# Side-chain replacements in a nanobody against D-aminoacyl-tRNA deacylase

The target is D-aminoacyl-tRNA deacylase from Clostridium sp.

Target sequence: MKVVVQRSKKSSVKVTDKVVGSINHGLVLLVSFTAEDSSKEIDWMINKILHLRIFDDENKIMNKSVLDVTGEILSISQFTLYANCNKGCRPSYQKALNGRDANTLYQEFNRKLKKYIHVEEGIFGSDMLVNIENDGPVTIILEKNKEVC

Starting nanobody, numbered sequentially along the chain: QVQLQESGGGLVQAGGSLRLSCAASGRTFDFTAMGWFRQAPGKEREFVATVNLDSGKTVYADFVKGRFTLSRDNAKNMVYLQMNSLKPEDTAVYYCGAFEIEKSDDDSKIKFYWGQGTQVTVSS

Here is the predicted structure of the unmutated complex.
């Protein structure tokens, strides 16, 4: 699975000109899944996101997590993170998990994350207008693949 | 060594109010934040409200929408959840949660503490 993490001030998501999710301070997550992703990759990703030290402390050093600053999370499904653009200018999305299975994992990811922190969501499969105030900017790409034994 | 004790749960009619309390006890601790989570039967635990004990910043789940108010007493290491306009959908076990950060030069460790829970039942 891949997640793009953006440190955020005010951010929101609209569907059909209606705000369906918003945060004031925390993280915006662009979340995508591939085949063979499971609860193991989700659990690893949640732990990593919650403990990322990308918020400034009192000395302006990035030593604080989103939990440390009592931040919020805006979670957005973004299957296009699995775009392959290596050949030509038409992206290929063959690595992206199909919509039904991806929605199942996305709902599990958000549900587990909500155990620890306030989470606002977009609507899976909808056309969304996402407004992101990237604070910094700070953008981190996290990827976790199934371990091969 | 750190213990969180919830109180104030019970049975109430829809539209009623309850005040939950959470007391922290045990060894000396320096919590970054304290708050409330809930778990309805057959559902997973979900966020309700939290307060940052350094800044006083409070965050609420959208479903509370002005019905619940989180307050704190730092001198007593207590947080309170005032629950008004209760609905049957608010029926759950309510857990007090807290965490602290152990800082290091290379890494910070976040330690979560959970209470045993207090039952809130809202009858229609």
């Amino acid at each position: 699975m891949k997640v793009v993490v953006q440190r955020s001030k005010k951010s929101s998501v609209k569907v059909t000109d209606k705000v369906v999710g918003s945060i004031n301070h925390g993280l915006v997550l662009l979340v995508s899944f591939t085949a063979e992703d499971s609860s193991k990759e989700i659990d690893w990703m949640i732990n990593k996101i919650l403990h990322l030290r990308i918020f400034d402390d009192e000395n302006k050093i990035m030593n604080k997590s989103v939990l440390d600053v009592t931040g919020e999370i805006l979670s957005i499904s973004q299957f296009t993170l699995y775009a392959n653009c290596n050949k030509g200018c038409r992206p290929s999305y063959q690595k992206a998990l199909n919509g039904r299975d991806a929605n199942t994992l996305y709902q599990e990811f958000n549900r587990k994350l909500k155990k620890y922190i306030h989470v606002e969501e977009g609507i899976f499969g909808s056309d969304m207008l996402v407004n992101i105030e990237n604070d910094g900017p700070v953008t981190i790409i996290l990827e976790k693949n199934k371990e091969v034994c | 060594q750190v213990q969180l004790q919830e109180s104030g749960g019970g049975l109430v009619q829809a539209g009623g109010s309850l005040r939950l309390s959470c007391a922290a006890s045990g060894r000396t601790f320096d919590f970054t934040a304290m708050g409330w989570f809930r778990q309805a039967p057959g559902k997973e635990r979900e966020f309700v409200a939290t307060v940052n004990l350094d800044s006083g910043k409070t965050v609420y789940a959208d479903f509370v929408k002005g019905r619940f108010t989180l307050s704190r007493d730092n001198a007593k290491n207590m947080v309170y959840l005032q629950m008004n306009s209760l609905k049957p959908e608010d029926t759950a076990v309510y857990y007090c949660g807290a965490f602290e950060i152990e800082k290091s030069d290379d890494d910070s460790k976040i330690k979560f503490y959970w209470g045993q829970g207090t039952q809130v039942t809202v009858s229609s």

Every structure and outcome here is a computed prediction, and none has been measured.

## Round 1: Val59→Trp

Val59, in the binder's CDR2, rests against target Glu72 and His118. Following Val59→Trp, the nanobody is predicted to bind far less tightly. No reliable pose emerges, perhaps because an indole is too bulky for this spot. The starting design remains the incumbent.

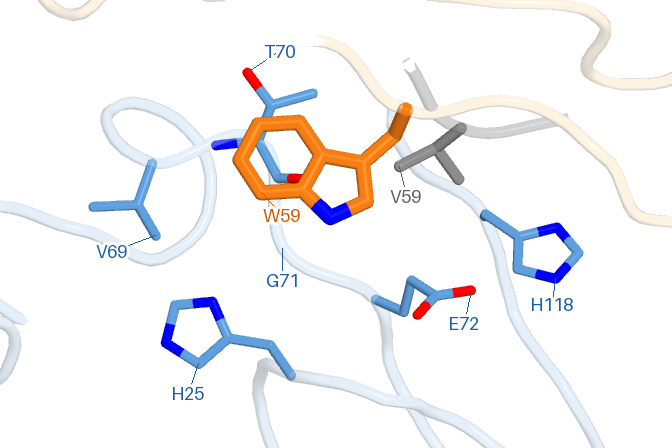
Val59→Trp near target Thr70, Glu72 and His118, with the old side chain gray, the new one orange and target residues blue. Throughout, dashed lines are the polar contacts of just the one model drawn; some don't hold up in repeat predictions, and the text doesn't count them.

## Round 2: Lys103→Tyr

Lys103, in CDR3, only grazes target Lys64 and Asp68. The predicted effect of Lys103→Tyr is strongly favorable, giving a new incumbent. Tyrosine lies against target Arg53, Asn63, Lys64 and Asp68, and hydrogen-bonds to Asp68 and the Ser65 backbone. Binder Asp105 and Ser108 also gain hydrogen bonds, to target Arg53 and His51 respectively. A broad ring with a polar tip probably suits this polar loop surface and steadies CDR3.

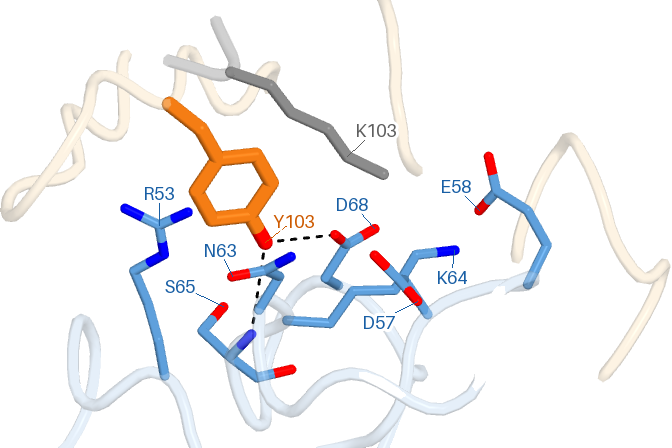
Lys103→Tyr among target Arg53, Asn63, Lys64, Ser65 and Asp68.

## Round 3: Ser108→Thr

Ser108, in CDR3, hydrogen-bonds to the backbone of target His51. The call for Ser108→Thr is that predicted binding is up, and the replacement is carried forward. Threonine keeps the bond and also packs against His51, plausibly through its extra methyl. Elsewhere, binder Arg45 gains a hydrogen bond to the target's Lys115 backbone, while binder Glu44 stops packing on Lys115 and Ile110 loses a backbone bond to His51.

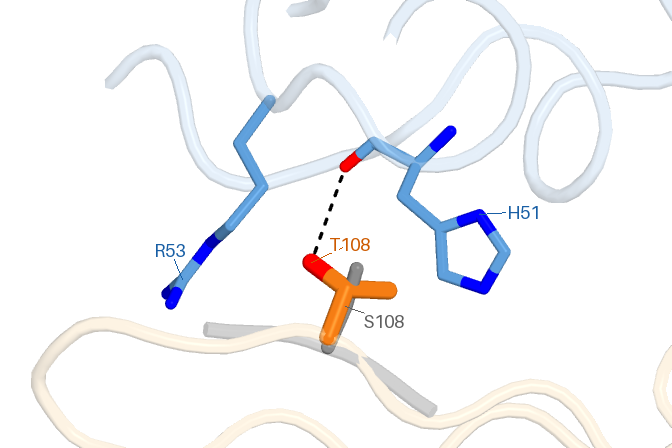
Ser108→Thr beside target His51 and Arg53.

## Round 4: Ser104→Thr

Ser104, in CDR3, uses its backbone to hydrogen-bond to target Arg53. With Ser104→Thr, the nanobody is expected to bind about as tightly as the incumbent, which stays. The bond survives, and an added methyl presumably matters little where the main chain makes the contact.

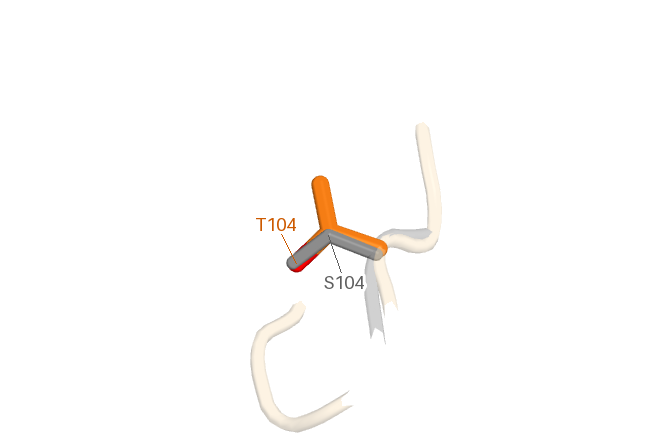
Ser104→Thr, with no target residue near enough to draw.

## Round 5: Phe99→Met

Phe99, in CDR3, sits against target Leu67. The modelled effect of Phe99→Met is detrimental, so phenylalanine stays. Methionine still reaches Leu67, but binder Arg45 and Phe47 lose their hydrogen bonds to the target backbone at Lys115 and Lys114. Binder Thr50 now touches target Thr70, and binder Asp54 approaches the like-charged Asp68. A flexible chain may support the pose less well than a ring.

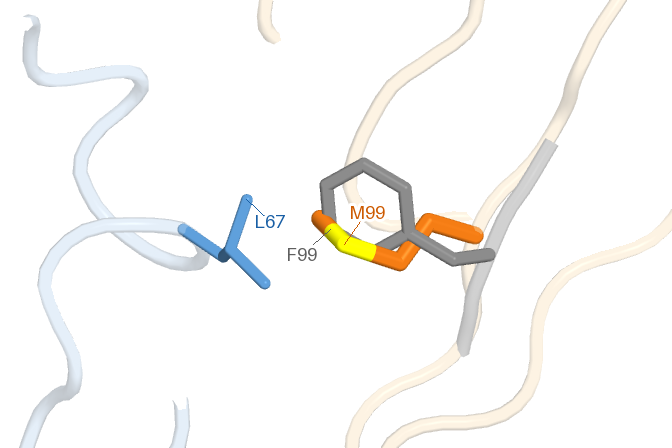
Phe99→Met next to target Leu67.

## Round 6: Ile110→Ala

Ile110, in CDR3, nestles against target His51 and Leu67. For Ile110→Ala, computed binding is sharply down, and the incumbent stands. Alanine touches His51 and bonds to it through the backbone, but no longer reaches Leu67. Binder Arg45, Lys57 and Tyr103 each lose a contact too, suggesting that isoleucine's hydrophobic bulk seats the wider interface.

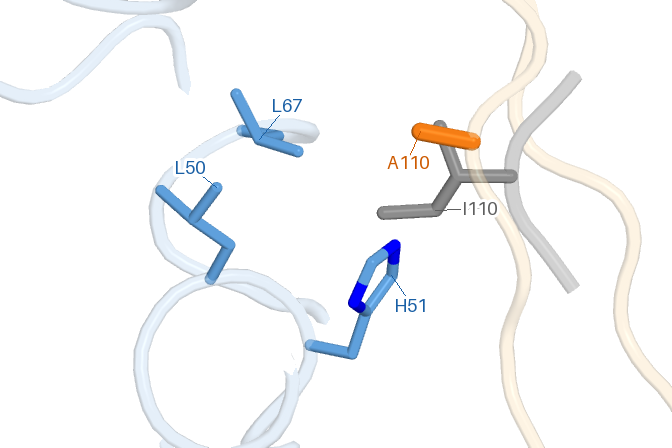
Ile110→Ala facing target Leu50, His51 and Leu67.

## Round 7: Thr108→Pro

Binder Thr108 both packs against target His51 and hydrogen-bonds to its backbone. After Thr108→Pro, the nanobody is predicted to bind much less tightly, so threonine is retained. Proline keeps the packing but loses the bond, and framework Arg45 and Phe47 give up contacts with target Lys114, Lys115 and Ile117. The hydroxyl shared by serine and threonine seems important, though proline may also distort the loop.

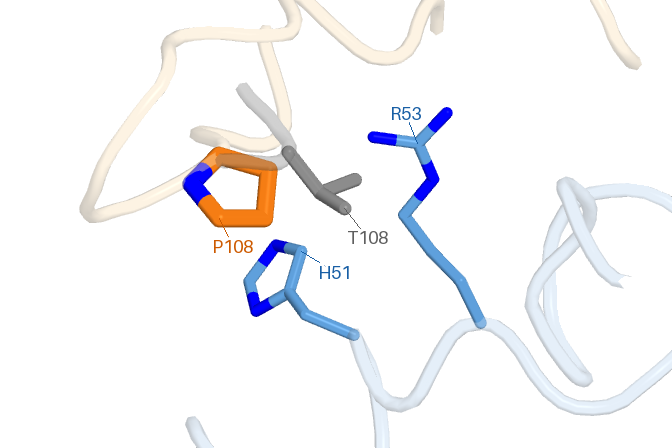
Thr108→Pro beside target His51 and Arg53.

## Round 8: Tyr103→His

Binder Tyr103 spans target Arg53, Asn63, Lys64, Ser65 and Asp68. The predicted effect of Tyr103→His is unfavorable, and it is dropped. Histidine keeps the Arg53 and Asp68 contacts and hydrogen-bonds to the Asn63 backbone, but misses Lys64 and Ser65. Binder Arg45 and Thr108 lose hydrogen bonds as well. The smaller ring appears to fill only part of the site.

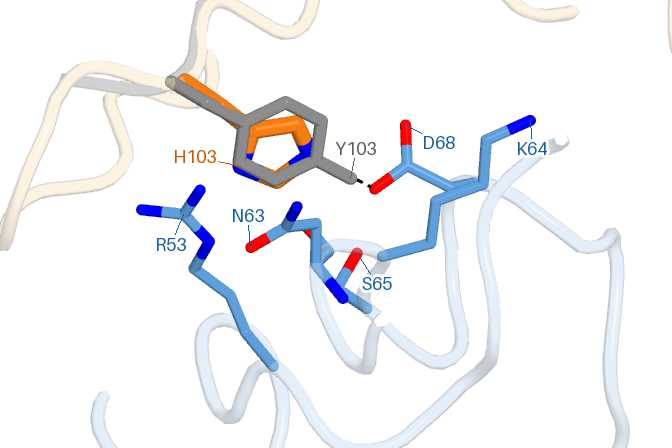
Tyr103→His among target Arg53, Asn63, Lys64, Ser65 and Asp68.

## Round 9: Tyr103→Glu

The same tyrosine counts target Asp68 and the Ser65 backbone as its hydrogen-bond partners. The call for Tyr103→Glu is that predicted binding is far down, leaving the incumbent in place. The complex cannot be modelled with confidence. Although target Arg53 and Lys64 offer positive charge, glutamate lacks the ring and might be repelled by Asp68.

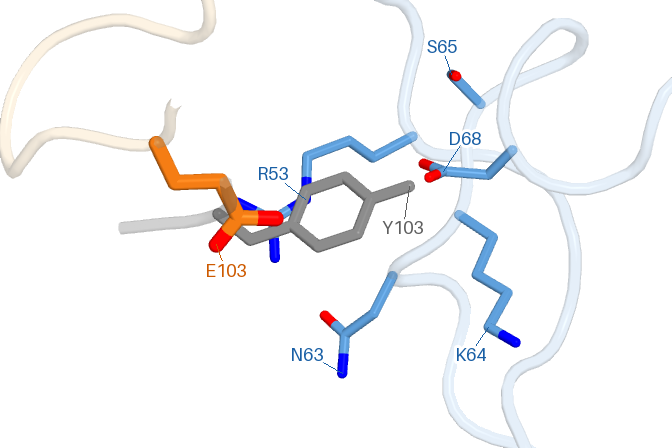
Tyr103→Glu near target Arg53, Lys64 and Asp68.

## Round 10: Phe99→Tyr/Phe112→Trp

Both CDR3 phenylalanines touch target Leu67, and Phe112 also meets Tyr116. Following Phe99→Tyr/Phe112→Trp, the nanobody is predicted to bind more tightly and becomes the incumbent. Tyr99 keeps its packing and adds a hydrogen bond to the Leu67 backbone, while Trp112 lies against Tyr116 alone. The new bond or the larger ring could be responsible, but neither replacement is tested separately.

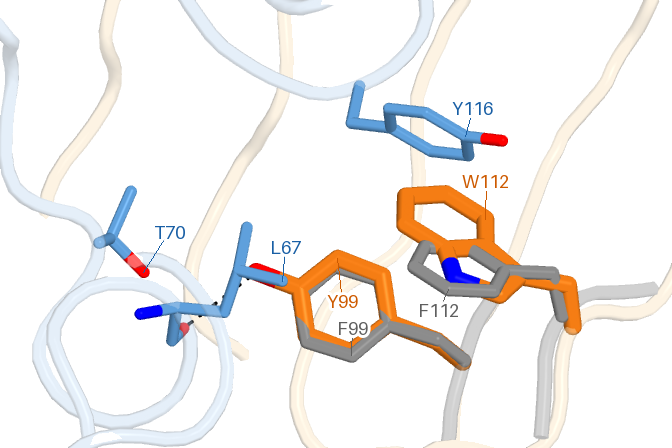
Phe99→Tyr/Phe112→Trp with target Leu67, Thr70 and Tyr116.

## Round 11: Thr32→Ser

Thr32, in CDR1, leans on target Asp68. The computed effect of Thr32→Ser is roughly neutral, and threonine stays. Serine only brushes Asp68, while binder Trp112 picks up contact with Leu67. Either the methyl contributes little or the two changes offset each other.

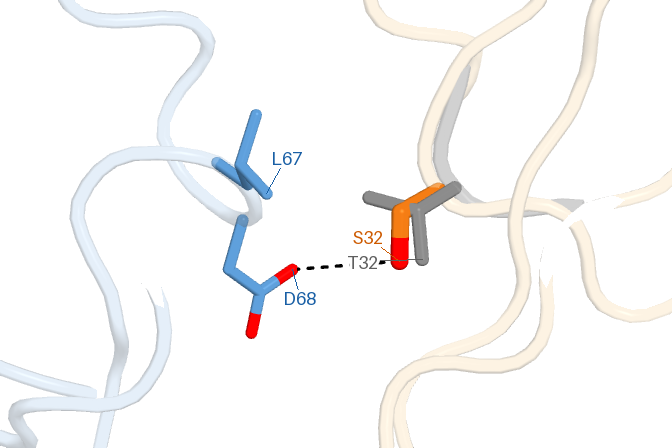
Thr32→Ser near target Leu67 and Asp68.

## Round 12: Ile110→Ser

Binder Ile110 still bridges target His51 and Leu67. With Ile110→Ser, predicted binding is steeply down, and the incumbent holds. There is no trustworthy pose to inspect. Serine, like alanine, is probably too short for Leu67, and it puts a hydroxyl in a largely nonpolar place.

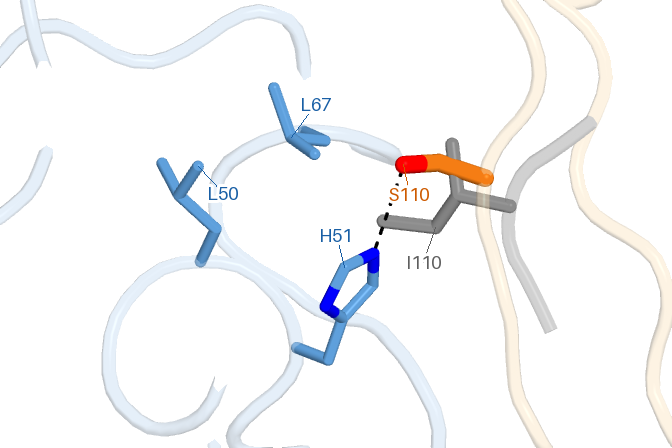
Ile110→Ser facing target Leu50, His51 and Leu67.

## Round 13: Lys109→Gln/Ile110→Ser

Lys109, in CDR3, has no lasting contact with the target, whereas its neighbor Ile110 touches His51 and Leu67. After Lys109→Gln/Ile110→Ser, the nanobody is expected to bind far less tightly, and neither change is kept. Again the pose is uncertain. Ser110 alone does the same, so we learn only that glutamine does not rescue it.

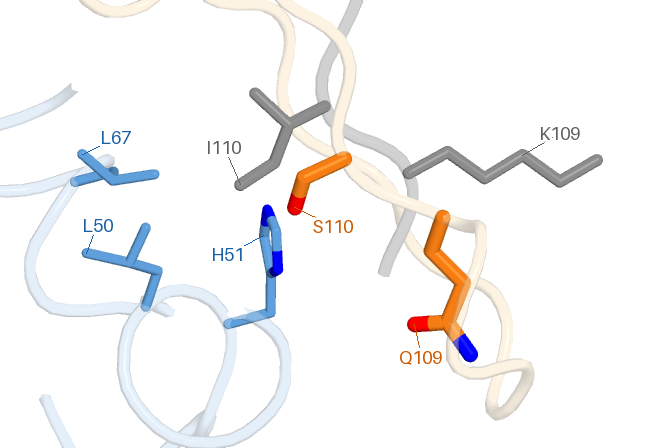
Lys109→Gln/Ile110→Ser near target Leu50, His51 and Leu67.

## Round 14: Tyr99→Glu

Binder Tyr99 covers target Leu67 and hydrogen-bonds to its backbone. The predicted effect of Tyr99→Glu is severely detrimental, so tyrosine remains. No dependable binding mode is found. A carboxylate is likely a poor partner for leucine, especially with target Asp68 nearby.

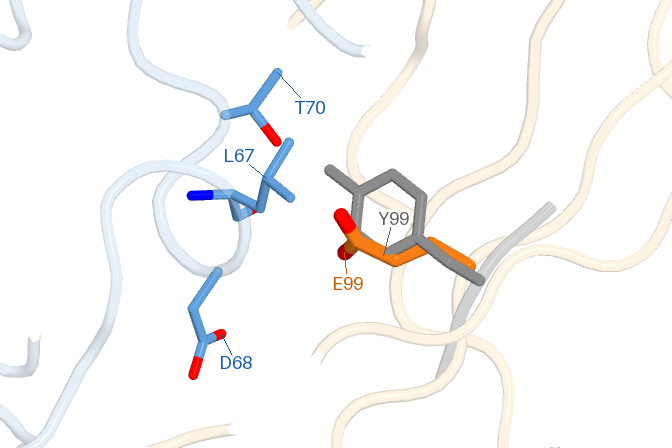
Tyr99→Glu laid onto the earlier design's pose, near target Leu67, Asp68 and Thr70.

## Round 15: Tyr103→Pro

Binder Tyr103 reaches from target Arg53 across to Asp68. The call for Tyr103→Pro is that modelled binding is down, and the incumbent is unchanged. Proline makes no persistent target contact. Binder Lys57 and Val59 come off target Thr70, and binder Asp107 loses its backbone bond to Arg53, consistent with the loss of an anchor.

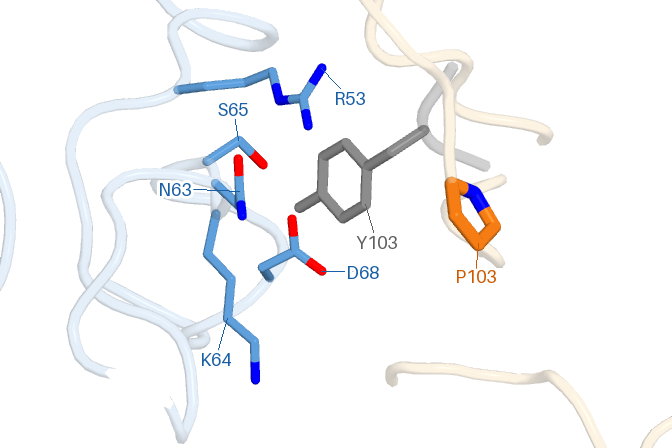
Tyr103→Pro near target Arg53, Asn63, Lys64, Ser65 and Asp68.

## Round 16: Ile101→Val/Tyr103→Thr

In CDR3, Ile101 packs against target Leu67 and Asp68, and Tyr103 covers Arg53, Asn63, Lys64, Ser65 and Asp68. Following Ile101→Val/Tyr103→Thr, the nanobody is predicted to bind less tightly, and the pair is set aside. Valine keeps both partners, but threonine reaches only Arg53. Binder Ile110 gains target Leu50, while Lys57, Val59 and Asp107 lose the same contacts as with proline. That points toward the missing tyrosine, although the two replacements are not separated.

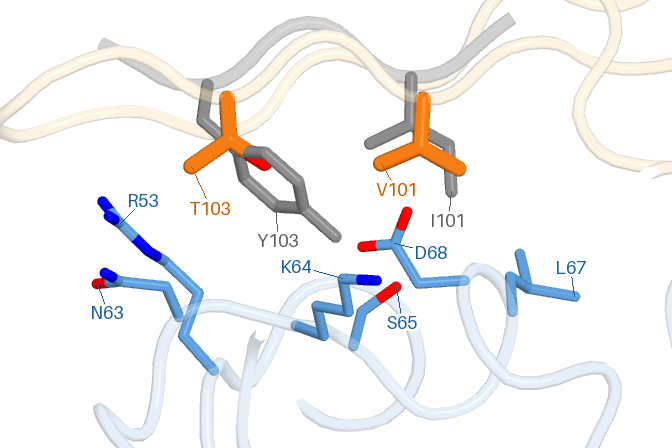
Ile101→Val/Tyr103→Thr near target Arg53, Lys64, Leu67 and Asp68.

## What this target wants from a binder

The best design is the incumbent from round 10, carrying Phe99→Tyr/Lys103→Tyr/Ser108→Thr/Phe112→Trp. Its interface is confidently modelled, and its predicted binding is far better than that of the start.

Final sequence: QVQLQESGGGLVQAGGSLRLSCAASGRTFDFTAMGWFRQAPGKEREFVATVNLDSGKTVYADFVKGRFTLSRDNAKNMVYLQMNSLKPEDTAVYYCGAYEIEYSDDDTKIKWYWGQGTQVTVSS

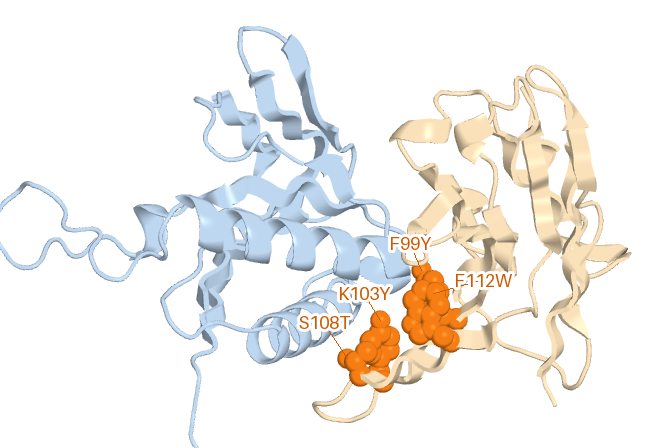
The whole final complex, with the target pale blue, the binder pale orange and side chains that differ from the start as orange spheres.

The predictions favor a CDR3 with tyrosine at 103, spanning target Arg53 to Asp68, and a bulky hydrophobe such as isoleucine at 110, against His51 and Leu67. At 108 they prefer threonine, which offers His51 both a hydroxyl and packing. Position 99 favors an aromatic ring over Leu67, with Tyr99 and Trp112, the latter on Tyr116, supported as a pair. Serine and threonine are about equivalent at 32 and 104.

Around this loop, the binder's CDR2 meets target Thr70, and framework Phe37, Glu44, Arg45 and Phe47 engage the stretch from Arg111 to His118. Of those contacts only Val59 is probed, and valine is much preferred to tryptophan. The predictions also argue against small residues at 110, proline at 108, methionine at 99, a smaller side chain at 103, and glutamate at either 99 or 103.